Target, the small ribosomal subunit protein uS9 from the Patescibacteria group: MVSPETEGGGRYWESVGRRKTAIARARLFTRGDKGIWVNEKTLADYFPQPKHQQMASEAIDTMNTEDRFRVTIRVRGGGTSAQAEAVRHATARALVLFNGEFRKRLKRAGFLTRDPRAKERKKFGLKKARRAPQWGKR

Starting binder, a 69-residue minibinder: QSGLPTADEVHAILIPVFEIFDRLLAALDERYGSDSPPYRAVERAQNIIDVALWRELDEAEERERRARQ

The binder lays two helices against a site built from strands, helices and loops. The target's strands offer the nonpolar Val16, Ile23 and Ala24, along with Glu14, Ser15, Arg18, Arg25, Arg74 and Arg76. Its helices add Arg93, Arg103 and Lys107, and its loops add Thr21 and Arg114.

Every structure and binding verdict here comes from computation, not from experiment. Each mutant carries one or more swaps in the binder and is compared with its parent, the best design so far.

Problem: The swap p.Ser34Asp replaces a loop serine that rests against target Arg103 and Lys107 and makes a backbone hydrogen bond to the arginine. Does predicted binding go up, go down or stay flat?

Solution: It stays flat, and the parent is kept. Asp34 forms a salt bridge with target Lys107 but loses the hydrogen bond, which may be an even trade.

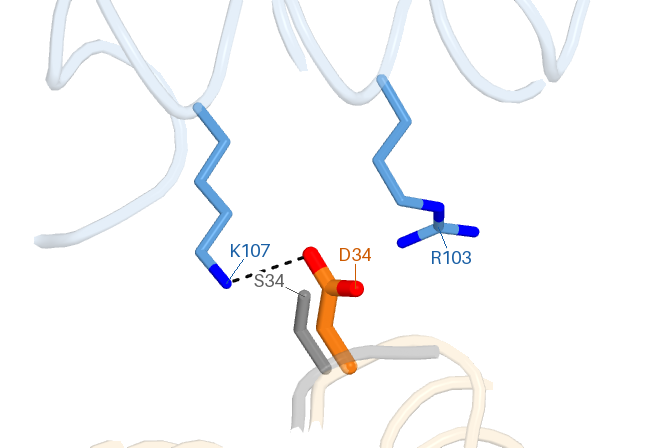
The swap p.Ser34Asp by target Arg103 and Lys107, with the parent laid onto the new pose, the old side chain gray, the new one orange and target residues blue. Each close-up shows one of several predicted models, with close polar atoms joined by dashes; the text counts only contacts that most of the models share.

Problem: In the binder's second helix, Trp54 lies against target Ile23, Arg25, Arg74 and Arg76. What is the predicted binding outcome of p.Trp54Phe?

Solution: A large improvement, so this mutant becomes the parent. Phe54 gives up target Arg76 but reaches Val16 and Ala24, while binder His11, Leu14 and Ile15 gain contacts. The smaller ring probably fits the nonpolar patch better, letting the first helix settle too.

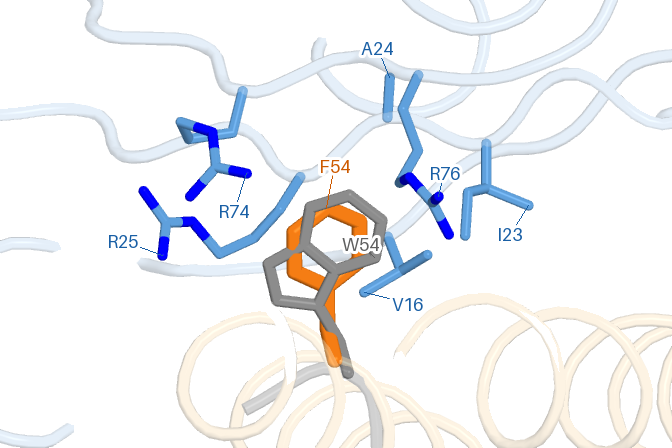
The swap p.Trp54Phe among target Val16, Ile23, Ala24, Arg25, Arg74 and Arg76.

Problem: Binder Arg40, in the second helix, only grazes target Arg103. For modelled binding, is p.Arg40Tyr an upgrade or a downgrade?

Solution: A large downgrade. Tyr40 does lean on target Arg103, but binder Leu14 and Ile15 lose contacts with target Ile23, Arg18 and Thr21. Those distant losses may outweigh the benefit of removing a positive charge.

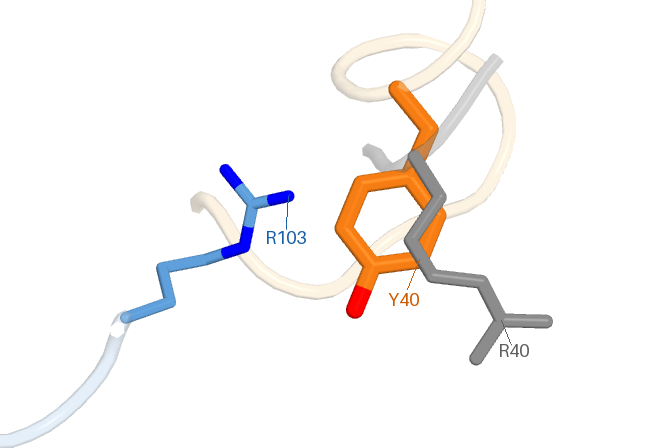
The swap p.Arg40Tyr beside target Arg103.

Problem: Phe18, in the binder's first helix, covers target Val16, Gly17, Arg18 and His89. Would p.Phe18Arg be expected to cost the binder grip?

Solution: Yes, its predicted grip loosens sharply. The new arginine sits near target Arg18 and Arg114, the pose shifts, and binder His11 and Leu14 leave target Ile23. Charge repulsion and the loss of ring packing are both plausible causes.

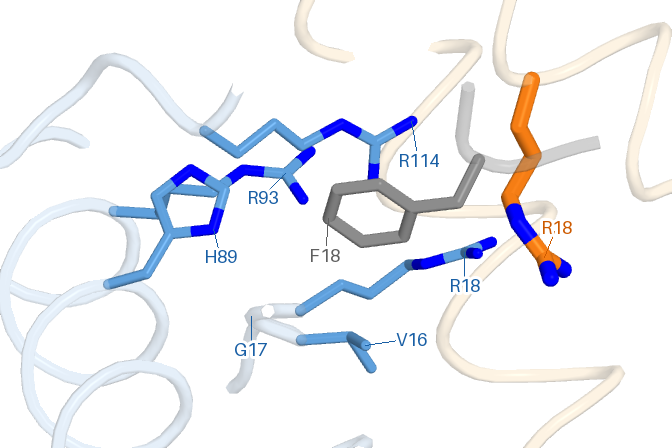
The swap p.Phe18Arg with target Val16, Gly17, Arg18, His89, Arg93 and Arg114.

Problem: Binder Val51, in the second helix, touches target Glu14. Does p.Val51Met improve predicted binding, or is it a liability?

Solution: It is a serious liability. Met51 spreads over target Glu14, Ser15, Val16 and Arg25, yet binder His11, Leu14 and Ile15 all lose contacts. The longer side chain may prop the first helix away from the target.

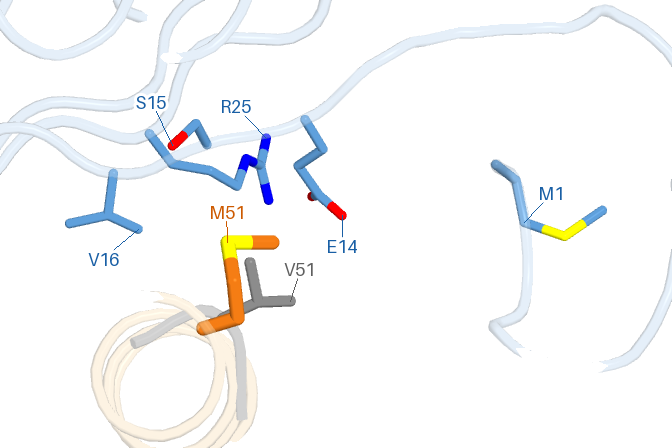
The swap p.Val51Met near target Glu14, Ser15, Val16 and Arg25.

Problem: One mutant combines p.Phe18Glu, p.Asp29Gln and p.Leu57Gln. In the parent, Phe18 covers the patch around target Gly17, Asp29 pairs with target Lys107, and Leu57 rests on target Arg76. Is computed binding up, down or flat?

Solution: Far down. Glu18 forms salt bridges with target Arg18 and Arg114, and the glutamines hydrogen-bond to the old partners, but the pose shifts. Either charge at binder position 18 accompanies a large loss, suggesting that the ring matters, though the other swaps may contribute here.

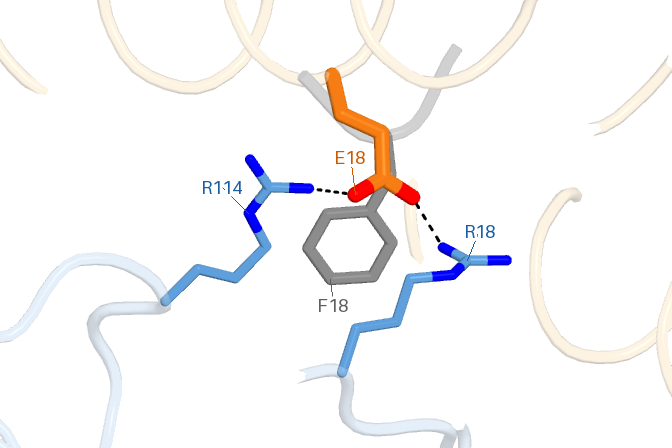
The swap p.Phe18Glu by target Arg18 and Arg114, with the parent laid onto the new pose.

Problem: Glu43, in the binder's second helix, makes a salt bridge with target Arg103. What does p.Glu43Gln do to predicted binding?

Solution: It causes a large reduction. Gln43 lies against target Leu97 instead, and some first-helix packing disappears. Since glutamine is about the size of glutamate, the missing charge is the likely cause.

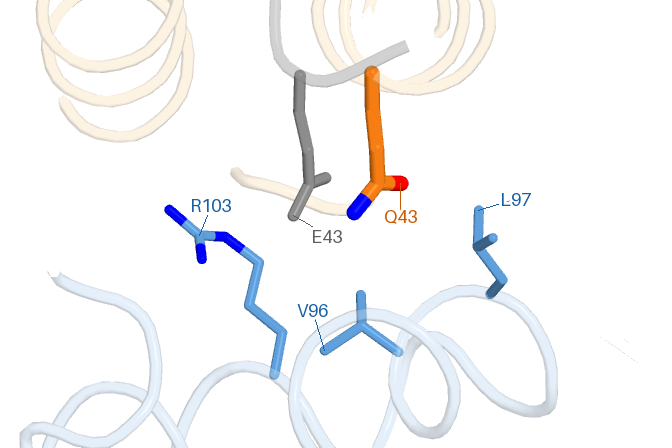
The swap p.Glu43Gln with target Val96, Leu97 and Arg103.

Problem: Take p.Ser34Asp, p.Asp50Ser and p.Asp58Glu together. The parent's Ser34 has a backbone hydrogen bond to target Arg103, Asp50 touches target Val16 and pairs with Arg93, and binder Asp58 pairs with target Arg25 and Arg74. Is this a predicted upgrade or downgrade?

Solution: An upgrade, and all three swaps pass into the new parent. Asp34 gains a salt bridge to target Lys107, Ser50 keeps target Val16 but releases Arg93, and binder Glu58 retains its arginine partners. A smaller residue at 50 or a longer reach at 58 may help, but neither is tested alone.

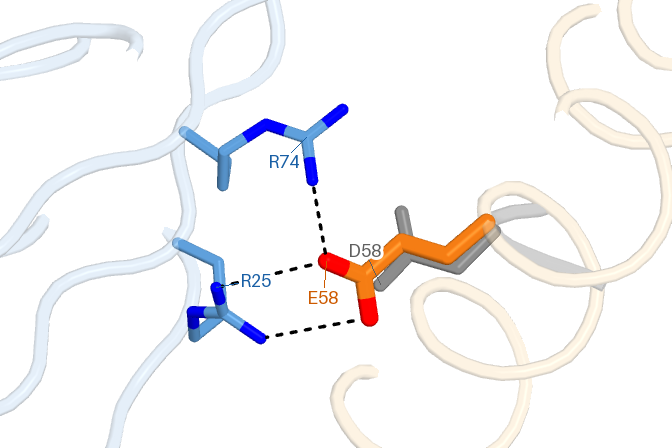
The swap p.Asp58Glu beside target Arg25 and Arg74.

Problem: Consider p.Leu25Tyr, p.Phe54Trp and p.Glu56Met. Binder Leu25 and Glu56 have no lasting contact, while Phe54 sits on target Val16, Ile23, Ala24, Arg25 and Arg74. Would the modelled grip loosen?

Solution: No, it stays about the same, and the parent remains. Trp54 loses target Val16 and Ala24, Tyr25 skims target Arg93, and Met56 stays free. New contacts from binder Asp34, Asp35 and Tyr39 may offset the ring's poorer fit.

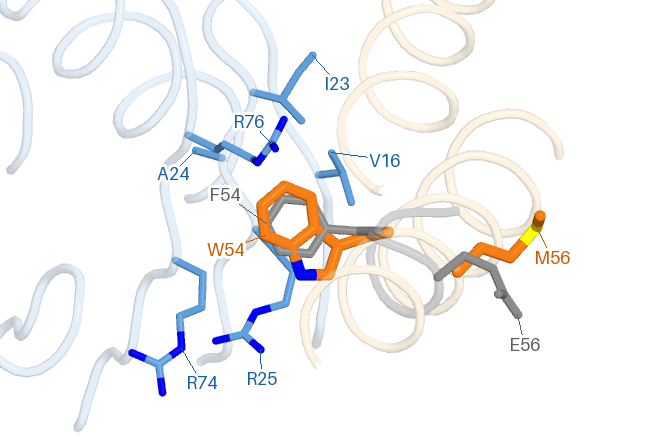
The swaps p.Phe54Trp and p.Glu56Met, with target Val16, Ile23, Ala24, Arg25, Arg74 and Arg76.

Problem: Binder Arg40 lies against the like-charged target Arg103, Ser50 touches target Val16, and Glu58 bridges target Arg25 and Arg74. Do p.Arg40Tyr, p.Ser50Asp and p.Glu58Asp together improve predicted binding, or are they a liability?

Solution: They are a major liability. Asp50 pairs with target Arg18 and Arg93, but Asp58 loses target Arg25 and Tyr40 hardly reaches target Arg103. The mutant partly undoes the last gain and adds a swap that fares badly alone, so the blame may be shared.

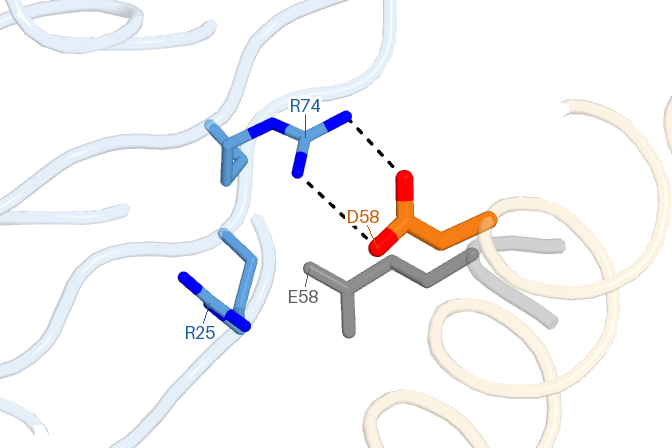
The swap p.Glu58Asp beside target Arg25 and Arg74.

Problem: Now combine p.Asp34Asn, p.Asn47Ser and p.Ser50Asp. Binder Asp34 pairs with target Lys107, Asn47 hydrogen-bonds to target Ser15 and the Glu14 backbone, and Ser50 meets target Val16. Is predicted binding up, down or flat?

Solution: Steeply down. Asn34 touches target Lys107 without a salt bridge, and Ser47 loses the hydrogen bonds, although Asp50 regains target Arg93. Serine may be too short to reach the strand, but its effect is not isolated.

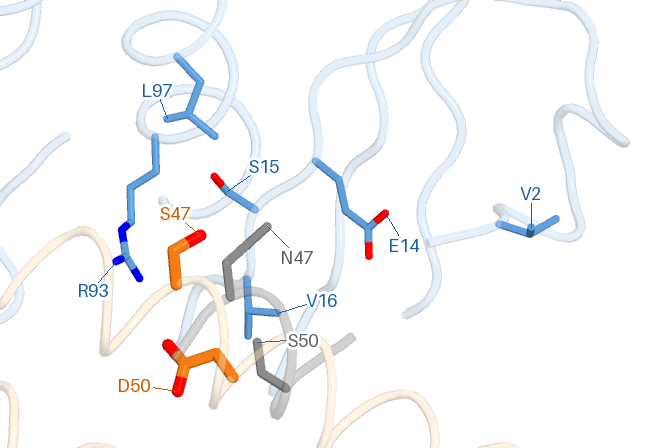
The swaps p.Asn47Ser and p.Ser50Asp near target Glu14, Ser15, Val16 and Arg93.

Problem: Binder Val51 still rests on target Glu14. What binding outcome is computed for p.Val51His?

Solution: A large reduction. His51 adds a hydrogen bond to target Glu14, but binder His11 loses its bonds to target Thr21 and Arg76. As with methionine, extra bulk here seems to disturb the first helix.

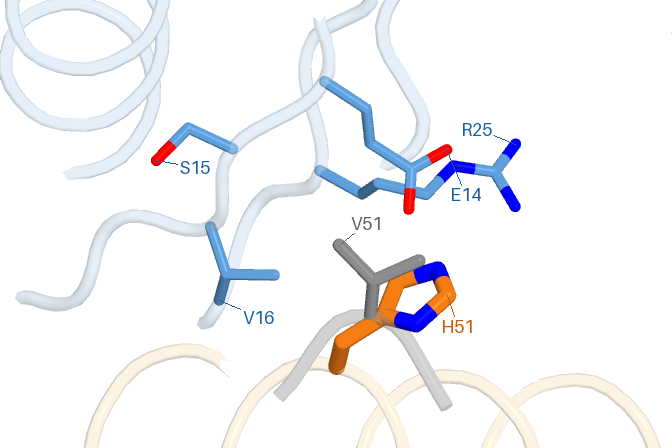
The swap p.Val51His with target Glu14, Ser15, Val16 and Arg25.

Problem: Pro16, in the binder's first helix, makes no regular contact with the target. Is p.Pro16Arg an upgrade or a downgrade for predicted binding?

Solution: Neither; it is a sideways move and is not kept. The arginine also finds no partner, which probably explains the indifference.

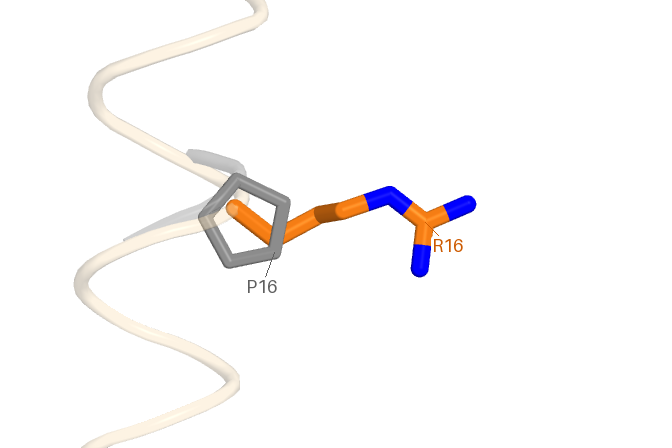
The swap p.Pro16Arg, with no target residue close enough to draw.

Problem: Binder Tyr39 brushes target Arg103, Arg40 lies against that same arginine, and Asn47 hydrogen-bonds to target Glu14 and Ser15. Would a mutant with p.Tyr39Glu, p.Arg40Glu and p.Asn47Arg be expected to lose grip?

Solution: Yes, its predicted grip is far weaker. No reliable pose emerges, so new contacts cannot explain the result. An arginine may not fit where Asn47 meets the strand, but that is a guess.

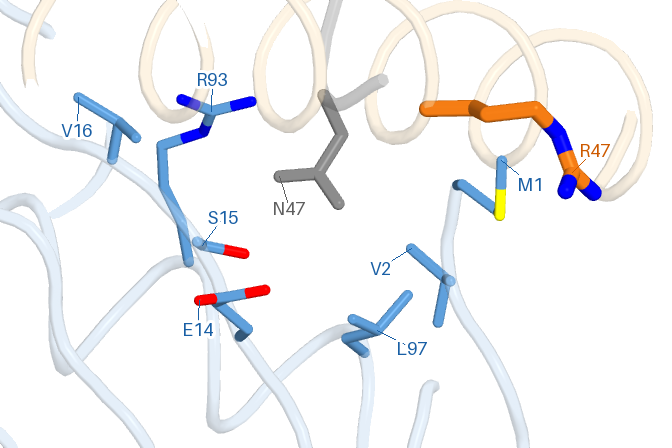
The swap p.Asn47Arg near target Glu14, Ser15, Val16, Arg93 and Leu97, with the mutant laid onto the parent's pose.

Problem: Binder Asp29 pairs with target Lys107, Phe54 fills the patch around target Ile23, and Glu58 pairs with target Arg25 and Arg74. Do p.Asp29Tyr, p.Phe54Trp and p.Glu58Trp jointly help modelled binding, or are they a liability?

Solution: They are a heavy liability. Tyr29 lies on target Lys107 and Trp58 on target Arg74 and Arg76, while Trp54 keeps only target Val16 and Ile23. Aromatic bulk appears a poor substitute for salt bridges, though no single swap can be blamed.

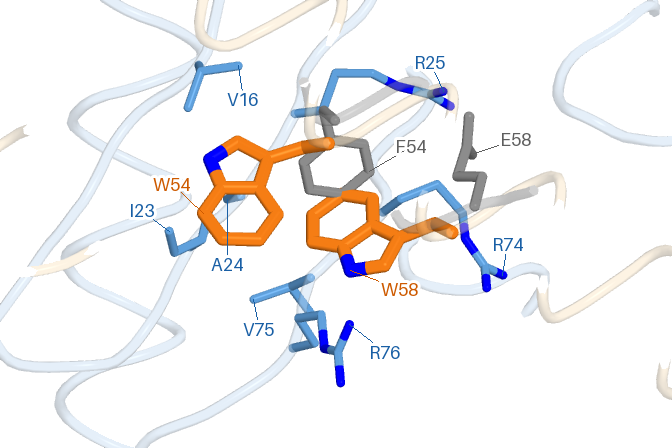
The swaps p.Phe54Trp and p.Glu58Trp among target Val16, Ile23, Arg25, Arg74 and Arg76.

Problem: Leu4, in a loop near the binder's start, has no stable target contact. Does p.Leu4Gly send predicted binding up or down, or leave it flat?

Solution: Flat, so the parent stands. Gly4 is equally unengaged. Binder His11 trades target Arg76 for packing against Thr21, and binder Phe54 loses target Val16, apparently at little net cost.

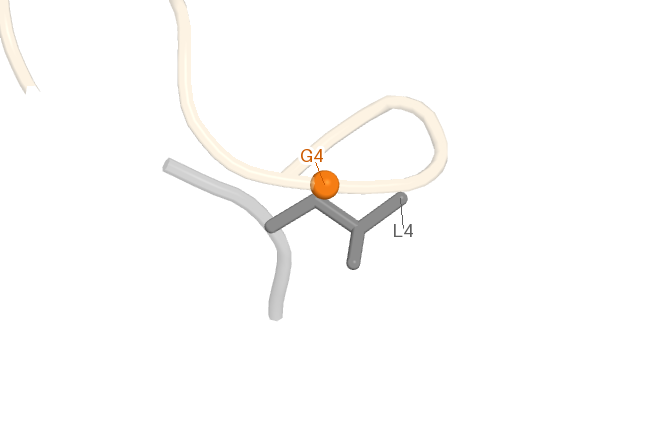
The swap p.Leu4Gly, with no target residue within drawing range.

Problem: Glu56, in the binder's second helix, has no consistent partner on the target. What is the expected binding outcome of p.Glu56Met alone?

Solution: No meaningful shift, and the swap is dropped. Met56 has no partner either, so its chemistry probably matters little, despite some rearrangement around target Arg76.

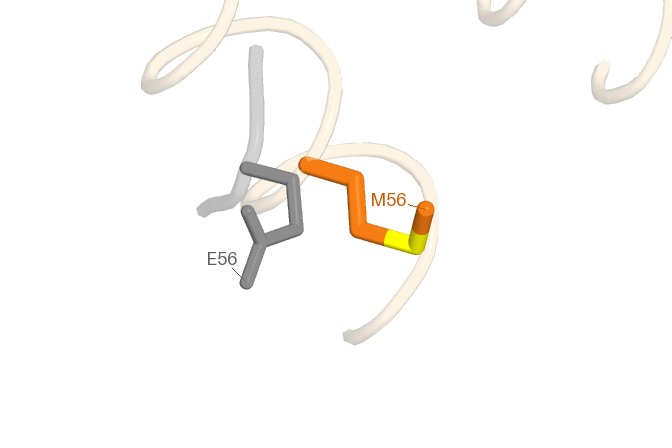
The swap p.Glu56Met, with no target residue near enough to show.

Problem: Binder Ile48, also in the second helix, makes no persistent target contact. For computed binding, is p.Ile48Phe an upgrade or a downgrade?

Solution: Neither, and the parent is unchanged. Phe48 just brushes target Met1, presumably too lightly to matter.

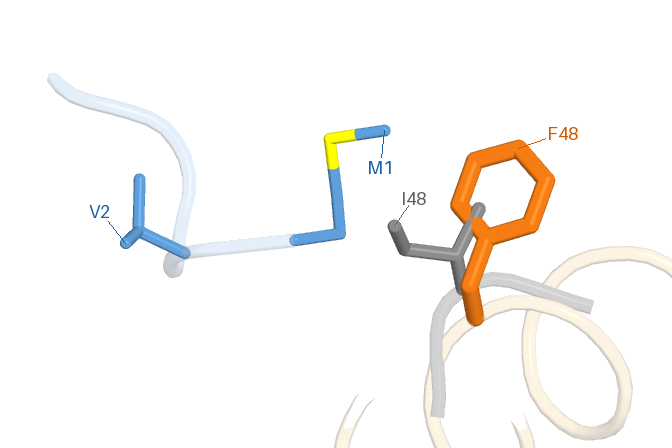
The swap p.Ile48Phe near target Met1 and Val2.

Problem: Consider p.His11Glu, p.Glu19Phe and p.Asp34Pro. Binder His11 touches target Ile23 and hydrogen-bonds to Arg76 and the Thr21 backbone. Binder Glu19 grazes target Arg18, and Asp34 contacts target Arg103 and pairs with Lys107. Would the predicted grip loosen?

Solution: Yes, it loosens. Glu11 pairs with target Arg76 but loses Thr21 and Ile23, and binder Pro34 gives up the salt bridge. Phe19 settles against target Arg18 and Ala118, seemingly too little to compensate, though the effects cannot be separated.

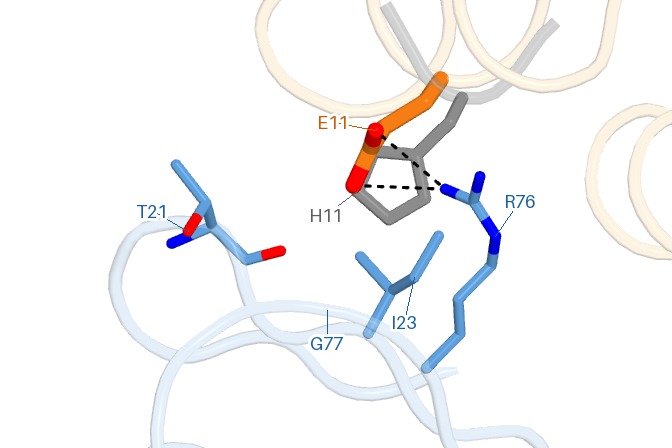
The swap p.His11Glu with target Thr21, Ile23, Arg76 and Gly77.

The best design overall carries p.Ser34Asp, p.Asp50Ser, p.Trp54Phe and p.Asp58Glu. It is predicted to bind far better than the starting binder, and its interface is modelled with confidence.

Final binder: QSGLPTADEVHAILIPVFEIFDRLLAALDERYGDDSPPYRAVERAQNIISVALFRELEEAEERERRARQ

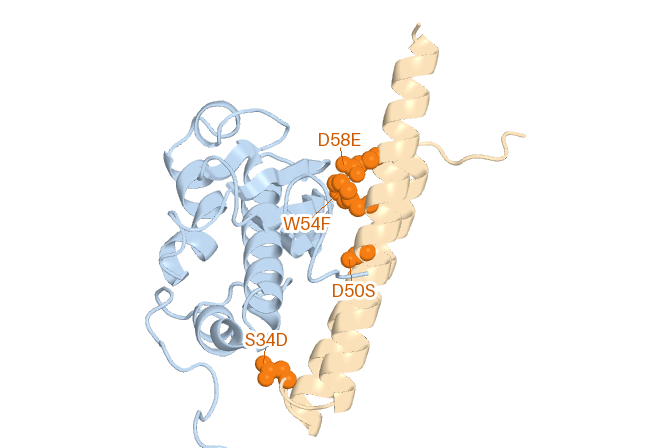
The final complex, with the target pale blue, the binder pale orange and the side chains that differ from the start as orange spheres.

Against this target, the predictions favor a closely fitted nonpolar center ringed by acids. In the binder, that center wants phenylalanine at 54 over target Val16, Ile23 and Ala24, the clearest single gain. It also wants phenylalanine at 18 and a compact residue such as valine at 51. Binder His11, Leu14 and Ile15 extend the packing, and their contacts often fade in poorer mutants.

Around the center, the predictions favor binder Glu43 facing target Arg103, Glu58 facing target Arg25 and Arg74, and Asp29 and Asp34 facing target Lys107. Of these, only Glu43 is shown to matter by a single swap, and Asp34 alone is neutral. A hydrogen-bonding Asn47 and a small Ser50 in the binder are likewise supported only by combined swaps.

The predictions argue against a charge at binder position 18, bulk at 51, tyrosine at 40 and neutralizing 43, while the swaps tried at 4, 16, 48 and 56 change little. A new local contact is worth judging by what it costs across the rest of the interface.